The starting design is a nanobody that sits against strands and adjoining loops of its target, 5-hydroxyisourate hydrolase from a Chloroflexota bacterium, using both its CDRs and its framework.

Target: MSTHVLDTGRGAPAAGVHVTLFKLGEDDRPIRLTQALTDDDGRVRDLLERPLSPGTYRLEFSLAGRTVADDTDDQFFRRLSIDLRIDDASRSYHVPLLVAPFSMTTYRGS

Starting nanobody: QVKLEESGGGLVQAGGSLRLSCAASGRIFGVYMDGWFRQTPGKERELVAAIIAEDGSTHYADSVKGRFTISRDNAKSTVYLQMNSLKPEDTAVYYCAALSLAEFKFYWGPGTQVTVSS

Backbone model:
């Protein structure tokens, strides 16, 4: 599983974003599998170094506490958590994120 | 290769108006957003105004709300920024940009200087 984060408010990749992957267990209880930071290009290329098993996963992006130069931490969007149904564990999944002051947009990429 | 090019910048007195234009030399596949950014020396580039391709919704930085208006003419592949009630603090290089979801990248113009004198 991979992601690519763009900061559309700055027109640039979003480096240093915390990205956490959970697998949901009994009663939708999240079990943390891994965490990574986006690189200088805003990417996490392989969030889990092994194939996913079928199930429901949670992908979480943390934006809280980030400070841009000359700005206070006044971001409206603090966190995005999305639940993903993975049926085909042999497939790679790419889930990009666009972050703006006024919106967050994600989709299943290629 | 697609190029964006701004026009309409220049020197204007405080309280005046300018209209910036951004023309594309070709088609950008899968445009999600057109925007205007500005940058002053020593500061990071900031989003001034955006228009979303899907629904035409517009968004503005707080510092320009009520004074600036972004619009798009799809027939001409041109994006505009109408800047009214200009202040010296609006002095910057203004860049137009387009964000392609299909390519997951920004296209940028070279920028146009806007200078607001008191």
């Amino acid at each position: 599983m991979s992601t690519h984060v763009l900061d559309t408010g700055r027109g640039a990749p979003a480096a240093g974003v915390h990205v956490t992957l959970f697998k949901l267990g009994e009663d939708d209880r999240p079990i943390r599998l891994t965490q990574a930071l986006t690189d200088d290009d805003g990417r996490v290329r392989d969030l889990l170094e092994r194939p996913l098993s079928p199930g429901t996963y949670r992908l979480e992006f943390s934006l809280a506490g980030r400070t841009v130069a000359d700005d206070t931490d006044d971001q409206f969007f603090r966190r995005l958590s999305i639940d993903l149904r993975i049926d085909d564990a042999s497939r790679s999944y790419h889930v990009p994120l666009l972050v703006a002051p006024f919106s967050m947009t994600t989709y299943r990429g290629s | 290769q697609v190029k964006l090019e701004e026009s309409g910048g220049g020197l204007v007195q405080a309280g005046g108006s300018l209209r910036l234009s951004c023309a594309a030399s070709g088609r950008i596949f899968g445009v999600y957003m057109d925007g205007w950014f500005r940058q002053t020396p020593g500061k990071e580039r900031e989003l001034v105004a955006a228009i979303i391709a899907e629904d035409g919704s517009t968004h503005y930085a707080d510092s320009v709300k009520g004074r600036f208006t972004i619009s798009r003419d799809n027939a001409k592949s041109t994006v505009y920024l109408q800047m009214n009630s200009l202040k010296p603090e609006d002095t910057a290089v203004y860049y137009c940009a387009a964000l392609s979801l299909a390519e997951f990248k920004f296209y940028w113009g070279p920028g146009t200087q806007v200078t607001v004198s008191s």

Numbering runs sequentially along each chain. In the binder's CDR3, Leu99, Leu101 and Phe104 gather around target Leu98, while Phe106 rests against target Thr8 and Gly11. Tyr32 of CDR1 hydrogen-bonds to target Thr105, CDR2 leans on target Phe102, and framework Glu44 forms a salt bridge with target Arg10.

All structures and outcomes here are computed, and none is measured. Each mutant is made from and compared with the baseline, the best design so far.

What happens if we change histidine 59 to phenylalanine in CDR2 and phenylalanine 106 to tyrosine in CDR3?

Prediction: The pair is expected to reduce affinity. Phe59 reaches target Pro101 as well as Phe102, but Tyr106 loses target Thr8 and keeps only Gly11. Neither swap can be blamed alone.

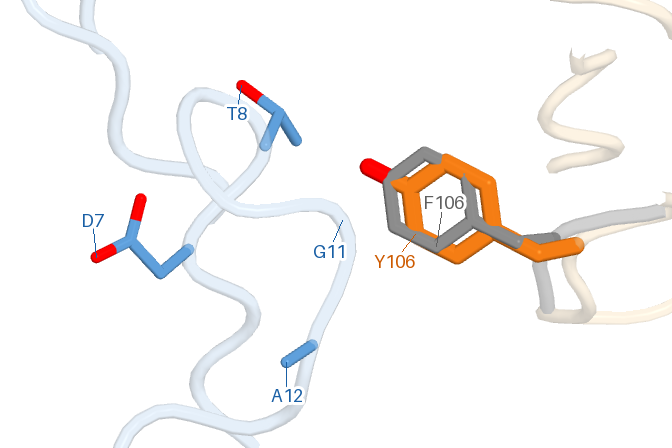
Phenylalanine 106 (gray) to tyrosine (orange), with target Asp7, Thr8, Gly11 and Ala12 in blue. Each close-up shows one of several predicted models, with close polar atoms joined by dashes; only those that persist from model to model count as bonds in the text.

What about phenylalanine 106 to proline?

Prediction: This is a far poorer predicted binder, with no reliable placement on the target. Proline removes both the aromatic ring and a backbone hydrogen-bond donor, so it may disturb packing and loop shape together.

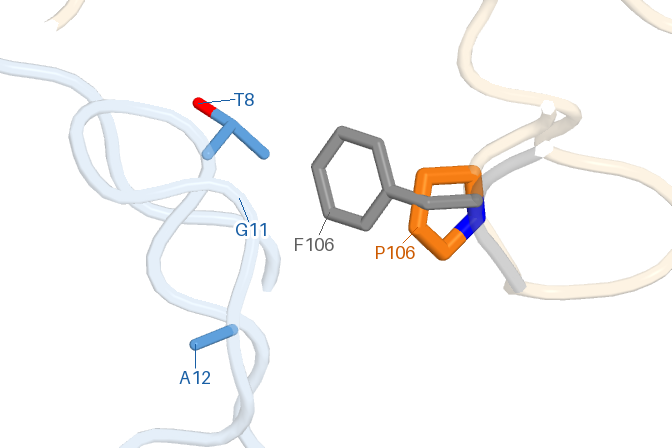
Phenylalanine 106 to proline, beside target Thr8, Gly11 and Ala12.

How does isoleucine 52 to methionine in CDR2 fare alongside phenylalanine 104 to tyrosine in CDR3?

Prediction: Together they are predicted to diminish binding. Met52 settles against target Phe102, which isoleucine only brushes, and Tyr104 keeps the old ring's contacts while hydrogen-bonding to the backbone of target His4 and Leu97. These added contacts leave the decline unexplained.

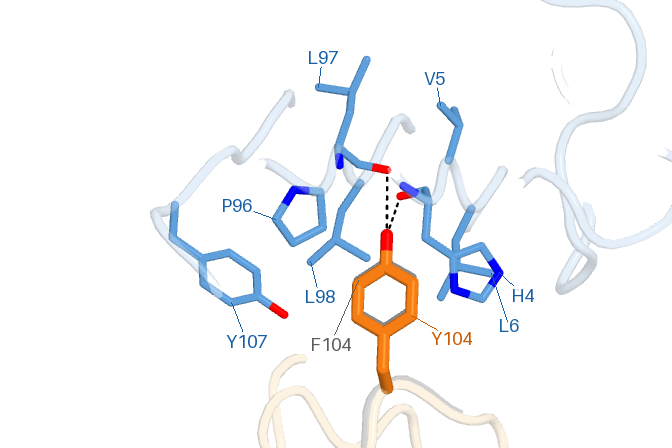
Phenylalanine 104 to tyrosine, among target His4, Leu6, Pro96, Leu97 and Tyr107.

Does moving a side-chain branch, with leucine 99 to isoleucine, matter?

Prediction: The swap is predicted to be tolerated, and the baseline stays. Ile99 only grazes target Thr8 and Leu98, where leucine lies snugly, but new contacts elsewhere, including binder Met33 against target Phe102, may compensate.

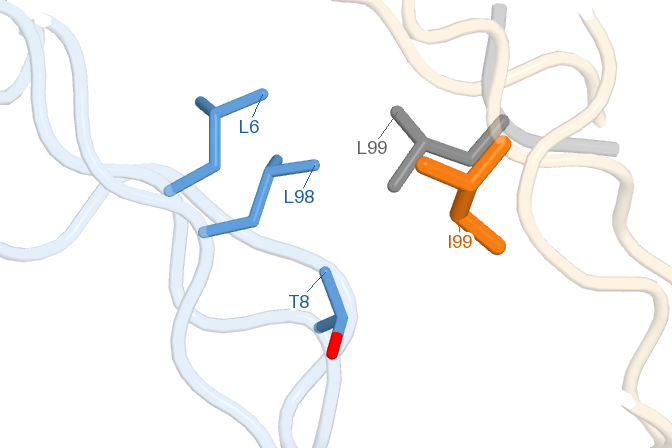
Leucine 99 to isoleucine, near target Leu6, Thr8 and Leu98.

What if we combine isoleucine 52 to leucine with phenylalanine 106 to methionine?

Prediction: The mutant is a poorer predicted binder. Leu52 still only skims target Phe102. Met106 trades target Thr8 and Gly11 for Leu6, and framework Phe37 loses target Arg10 and Gly11, suggesting a looser hold around that target loop.

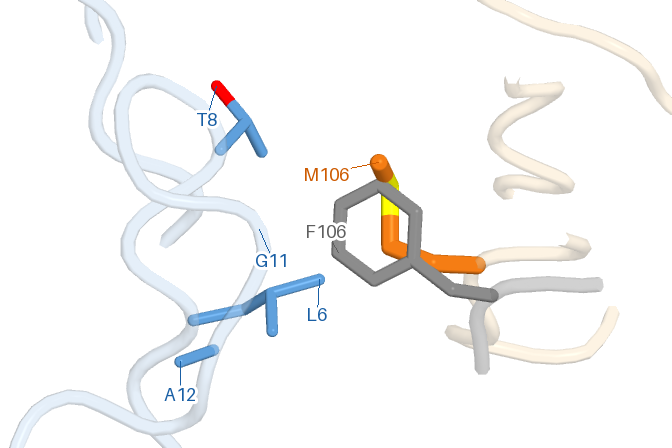
Phenylalanine 106 to methionine, with target Leu6, Thr8, Gly11 and Ala12.

What follows from changing phenylalanine 104 to threonine?

Prediction: The swap is expected to reduce affinity. Phenylalanine spans target His4, Leu6, Pro96, Leu98 and Tyr107. Threonine hydrogen-bonds to that tyrosine but gives up target Pro96 and Leu98, and the new bond apparently cannot repay the lost packing.

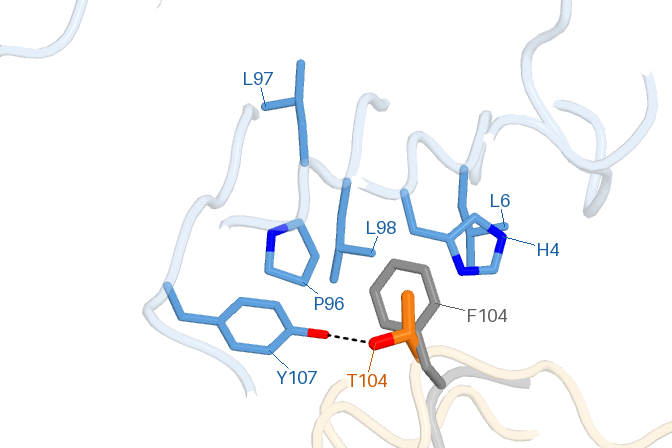
Phenylalanine 104 to threonine, among target His4, Leu6, Pro96, Leu98 and Tyr107.

How do tyrosine 32 to methionine and phenylalanine 106 to glutamine behave together?

Prediction: They are predicted to be severely damaging, and no dependable bound arrangement emerges. Methionine lacks the hydroxyl that Tyr32 offers target Thr105, while glutamine puts a polar amide where a flat ring lay. Either change could contribute.

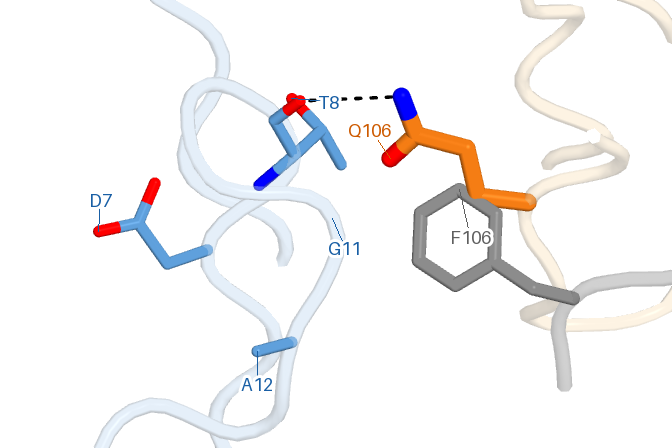
Phenylalanine 106 to glutamine, near target Asp7, Thr8, Gly11 and Ala12.

What does phenylalanine 104 to isoleucine do?

Prediction: It is predicted to diminish binding. Ile104 keeps target His4, Leu6 and Pro96 but no longer reaches Leu98 or Tyr107. Hydrophobic character alone seems insufficient here.

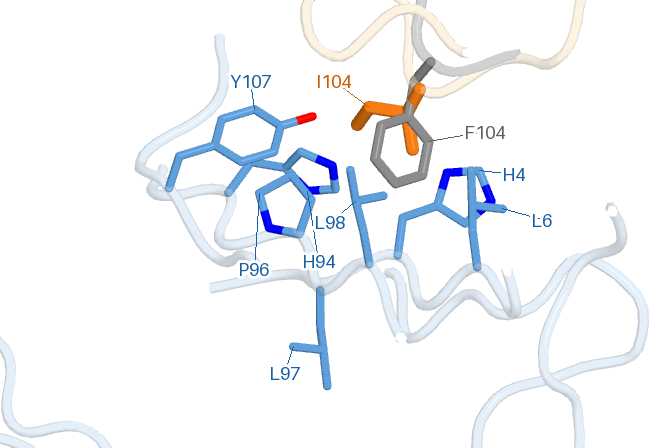
Phenylalanine 104 to isoleucine, with target His4, Leu6, Pro96, Leu98 and Tyr107.

Where does leucine 99 to phenylalanine, paired with phenylalanine 106 to tyrosine, take us?

Prediction: We get a much poorer predicted binder, whose position on the target is uncertain. Both original side chains touch target Thr8, so enlarging them together may crowd that spot, though their separate effects are unknown.

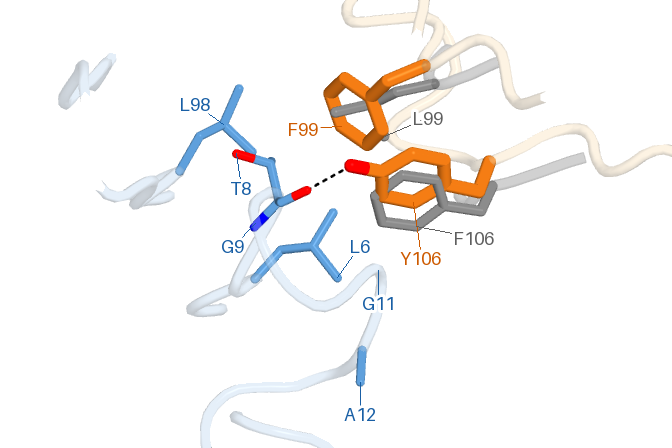
Leucine 99 to phenylalanine and phenylalanine 106 to tyrosine, around target Leu6, Thr8, Gly11 and Leu98.

What happens with phenylalanine 104 to glutamate?

Prediction: This swap is expected to enhance affinity, and the mutant becomes the baseline. Glu104 gives up target Leu6, Leu98 and Tyr107, stays against His4 and Pro96, and hydrogen-bonds to target His4 and His94. Histidines can donate hydrogen bonds to a carboxylate, and that pairing plausibly outweighs the lost ring. Elsewhere, binder Leu101 gains a backbone hydrogen bond to target Tyr107, while framework Leu47 loses one to target Gly9.

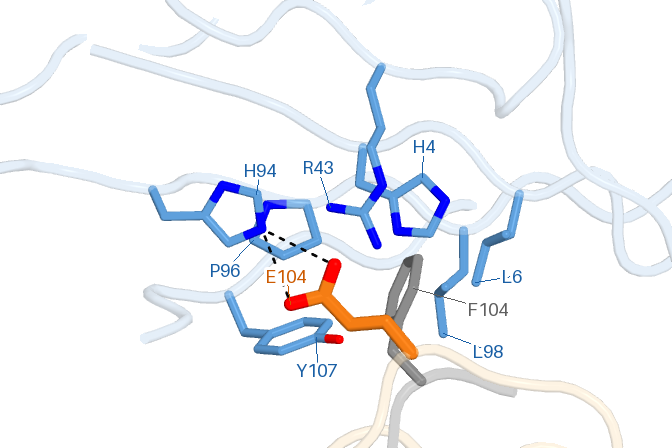
Phenylalanine 104 to glutamate, among target His4, Arg43, His94 and Pro96.

What if we change glutamate 54 to valine in CDR2 and glutamate 104 to phenylalanine?

Prediction: The pair is expected to reduce affinity sharply. Position 54 has no lasting contact with the target either way. Phe104 recovers its old packing without the bonds to the histidines, and binder Phe106 loses target Leu6 and Ala12, which it reaches in the baseline. The previous mutant points to position 104, though valine may add to the loss.

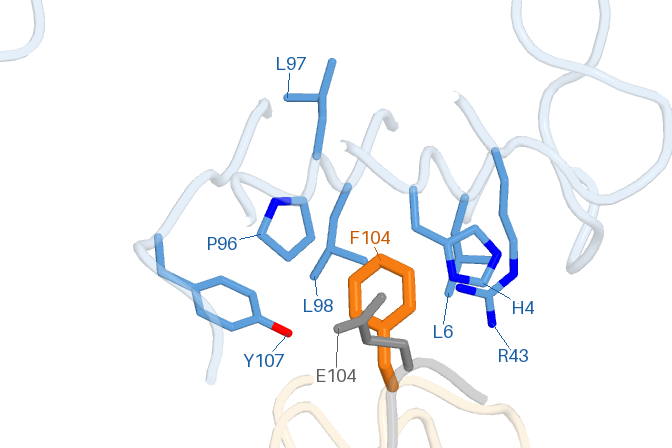
Glutamate 104 to phenylalanine, with target His4, Leu6, Pro96, Leu98 and Tyr107.

And glutamate 54 to serine on its own?

Prediction: The swap is predicted to be neutral and is not carried forward. Neither side chain steadily engages the target, so the charge here probably matters little.

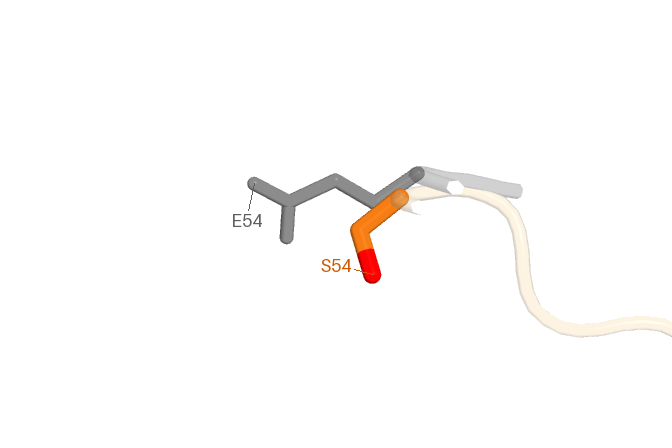
Glutamate 54 to serine, with no target residue near enough to draw.

How does glutamate 104 to glutamine fare?

Prediction: It is predicted to diminish binding. Gln104 makes the same hydrogen bonds to target His4 and His94 and the same packing, so the contacts alone do not explain it. Charge is the likely difference: a carboxylate generally accepts stronger hydrogen bonds than an amide, and positively charged target Arg43 lies nearby.

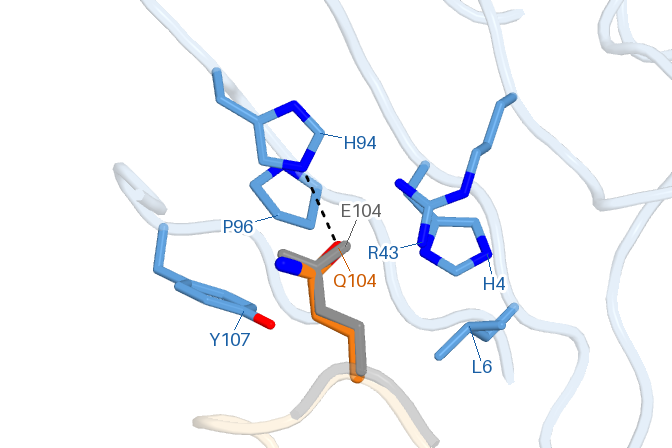
Glutamate 104 to glutamine, beside target His4, Arg43, His94 and Pro96.

What comes of leucine 101 to phenylalanine together with phenylalanine 106 to alanine?

Prediction: The combination is predicted to be highly damaging, leaving no trustworthy placement. In the baseline, Leu101 lies against target Leu98 and Tyr107, and Phe106 covers target Leu6, Thr8, Gly11 and Ala12. Alanine's methyl could hardly cover that surface, although the new ring at 101 may share the blame.

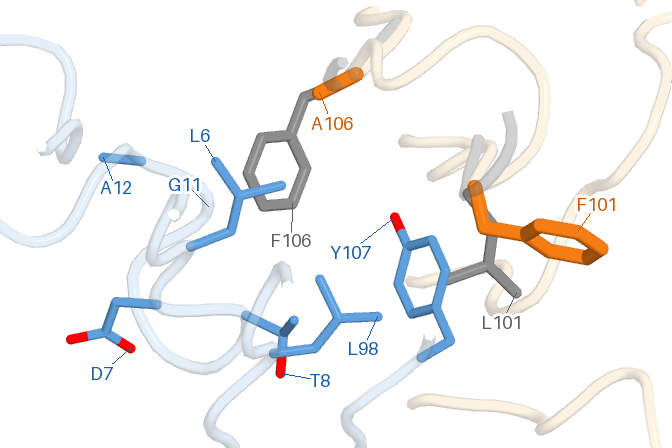
Leucine 101 to phenylalanine and phenylalanine 106 to alanine, overlaid on the baseline's pose near target Leu6, Thr8, Gly11, Leu98 and Tyr107.

What about isoleucine 52 to arginine with leucine 99 to valine?

Prediction: This is a better predicted binder, and both swaps enter the baseline. Arg52 has no persistent target partner, and Val99 keeps target Thr8 while releasing Leu98. Binder Met33 shifts from target Thr8 to Phe102. These contacts do not clearly explain the gain, and neither swap can take sole credit.

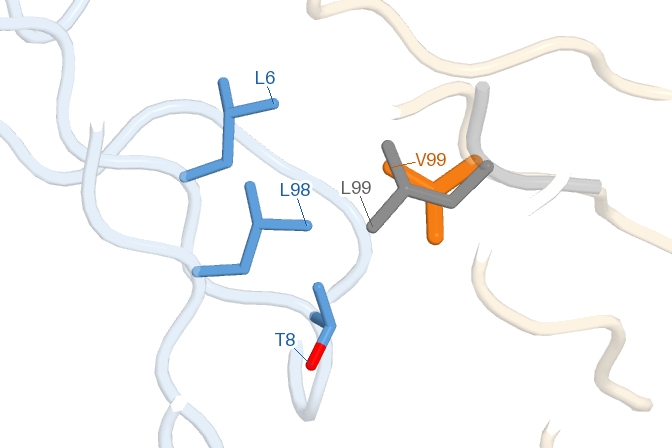
Leucine 99 to valine, near target Leu6, Thr8 and Leu98.

What does leucine 101 to tyrosine do?

Prediction: It is predicted to boost binding and joins the baseline. Tyr101 lets go of target Leu98 but keeps the packing and backbone hydrogen bond with target Tyr107, while binder Tyr32 gains target Thr8. An aromatic ring may fit the target's tyrosine better than leucine does.

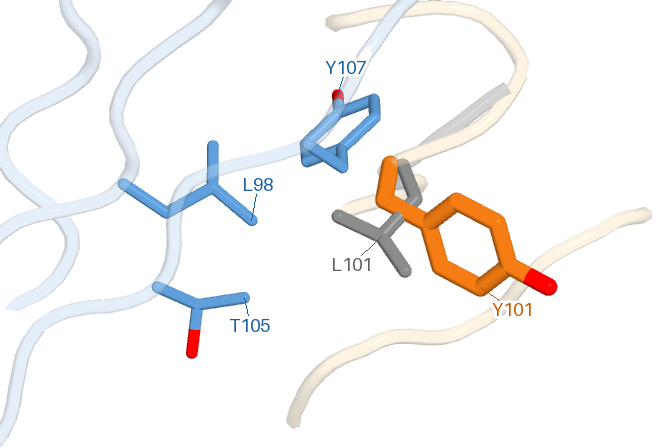
Leucine 101 to tyrosine, with target Leu98, Thr105 and Tyr107.

How does phenylalanine 106 to tyrosine behave as a single swap?

Prediction: It is expected to reduce affinity greatly. Tyr106 retains target Leu6, Thr8, Gly11 and Ala12 and adds hydrogen bonds to the backbone of target Asp7 and Thr8, so the contacts do not account for the loss. Perhaps burying the hydroxyl costs more than those bonds return.

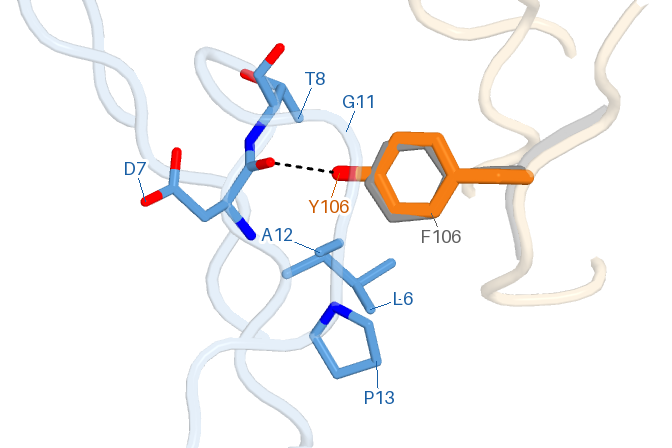
Phenylalanine 106 to tyrosine, among target Leu6, Asp7, Thr8, Gly11 and Ala12.

And phenylalanine 106 to methionine by itself?

Prediction: The mutant is a poorer predicted binder, so Phe106 stays. Met106 holds target Leu6, Gly11 and Ala12, but both it and binder Tyr32 lose target Thr8. A flexible chain probably covers this patch less well than a flat ring.

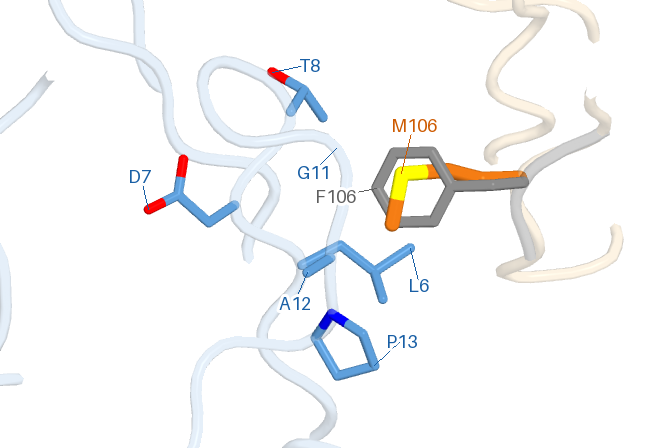
Phenylalanine 106 to methionine, beside target Leu6, Thr8, Gly11 and Ala12.

The best design overall is a far better predicted binder than the start, with a confidently modelled interface. It carries isoleucine 52 to arginine, leucine 99 to valine, leucine 101 to tyrosine and phenylalanine 104 to glutamate.

Final nanobody: QVKLEESGGGLVQAGGSLRLSCAASGRIFGVYMDGWFRQTPGKERELVAAIRAEDGSTHYADSVKGRFTISRDNAKSTVYLQMNSLKPEDTAVYYCAAVSYAEEKFYWGPGTQVTVSS

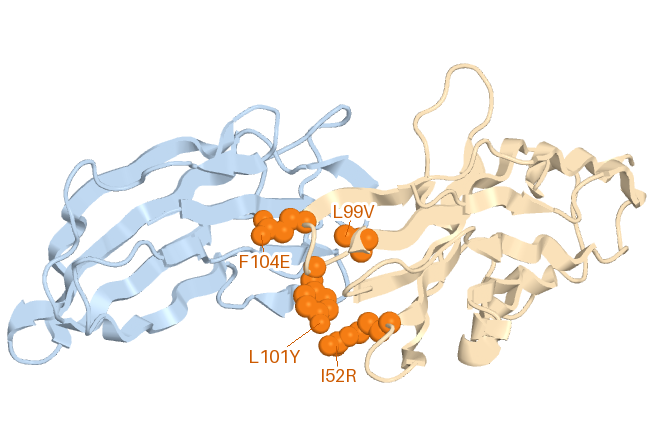
The whole final complex, with the target pale blue, the binder pale orange and the changed side chains as orange spheres.

So what does this target want from a binder? In CDR3, the predictions favor a negatively charged glutamate at 104 facing target His4 and His94, a tyrosine at 101 against target Tyr107, and a phenylalanine at 106 over target Leu6, Thr8, Gly11 and Ala12. A compact aliphatic residue suits 99, although valine is favored only as tested, together with Arg52. Around these, the modelled interface keeps binder Tyr32 bonded to target Ser103 and Thr105, binder Glu44 paired with target Arg10, and binder Met33, Leu47 and His59 around target Phe102.

The predictions disfavor the uncharged residues tried at 104, even glutamine, and every mutant that replaces Phe106, even with tyrosine. They also caution against judging a swap by its added hydrogen bonds, since a side chain can gain them and still make a poorer predicted binder.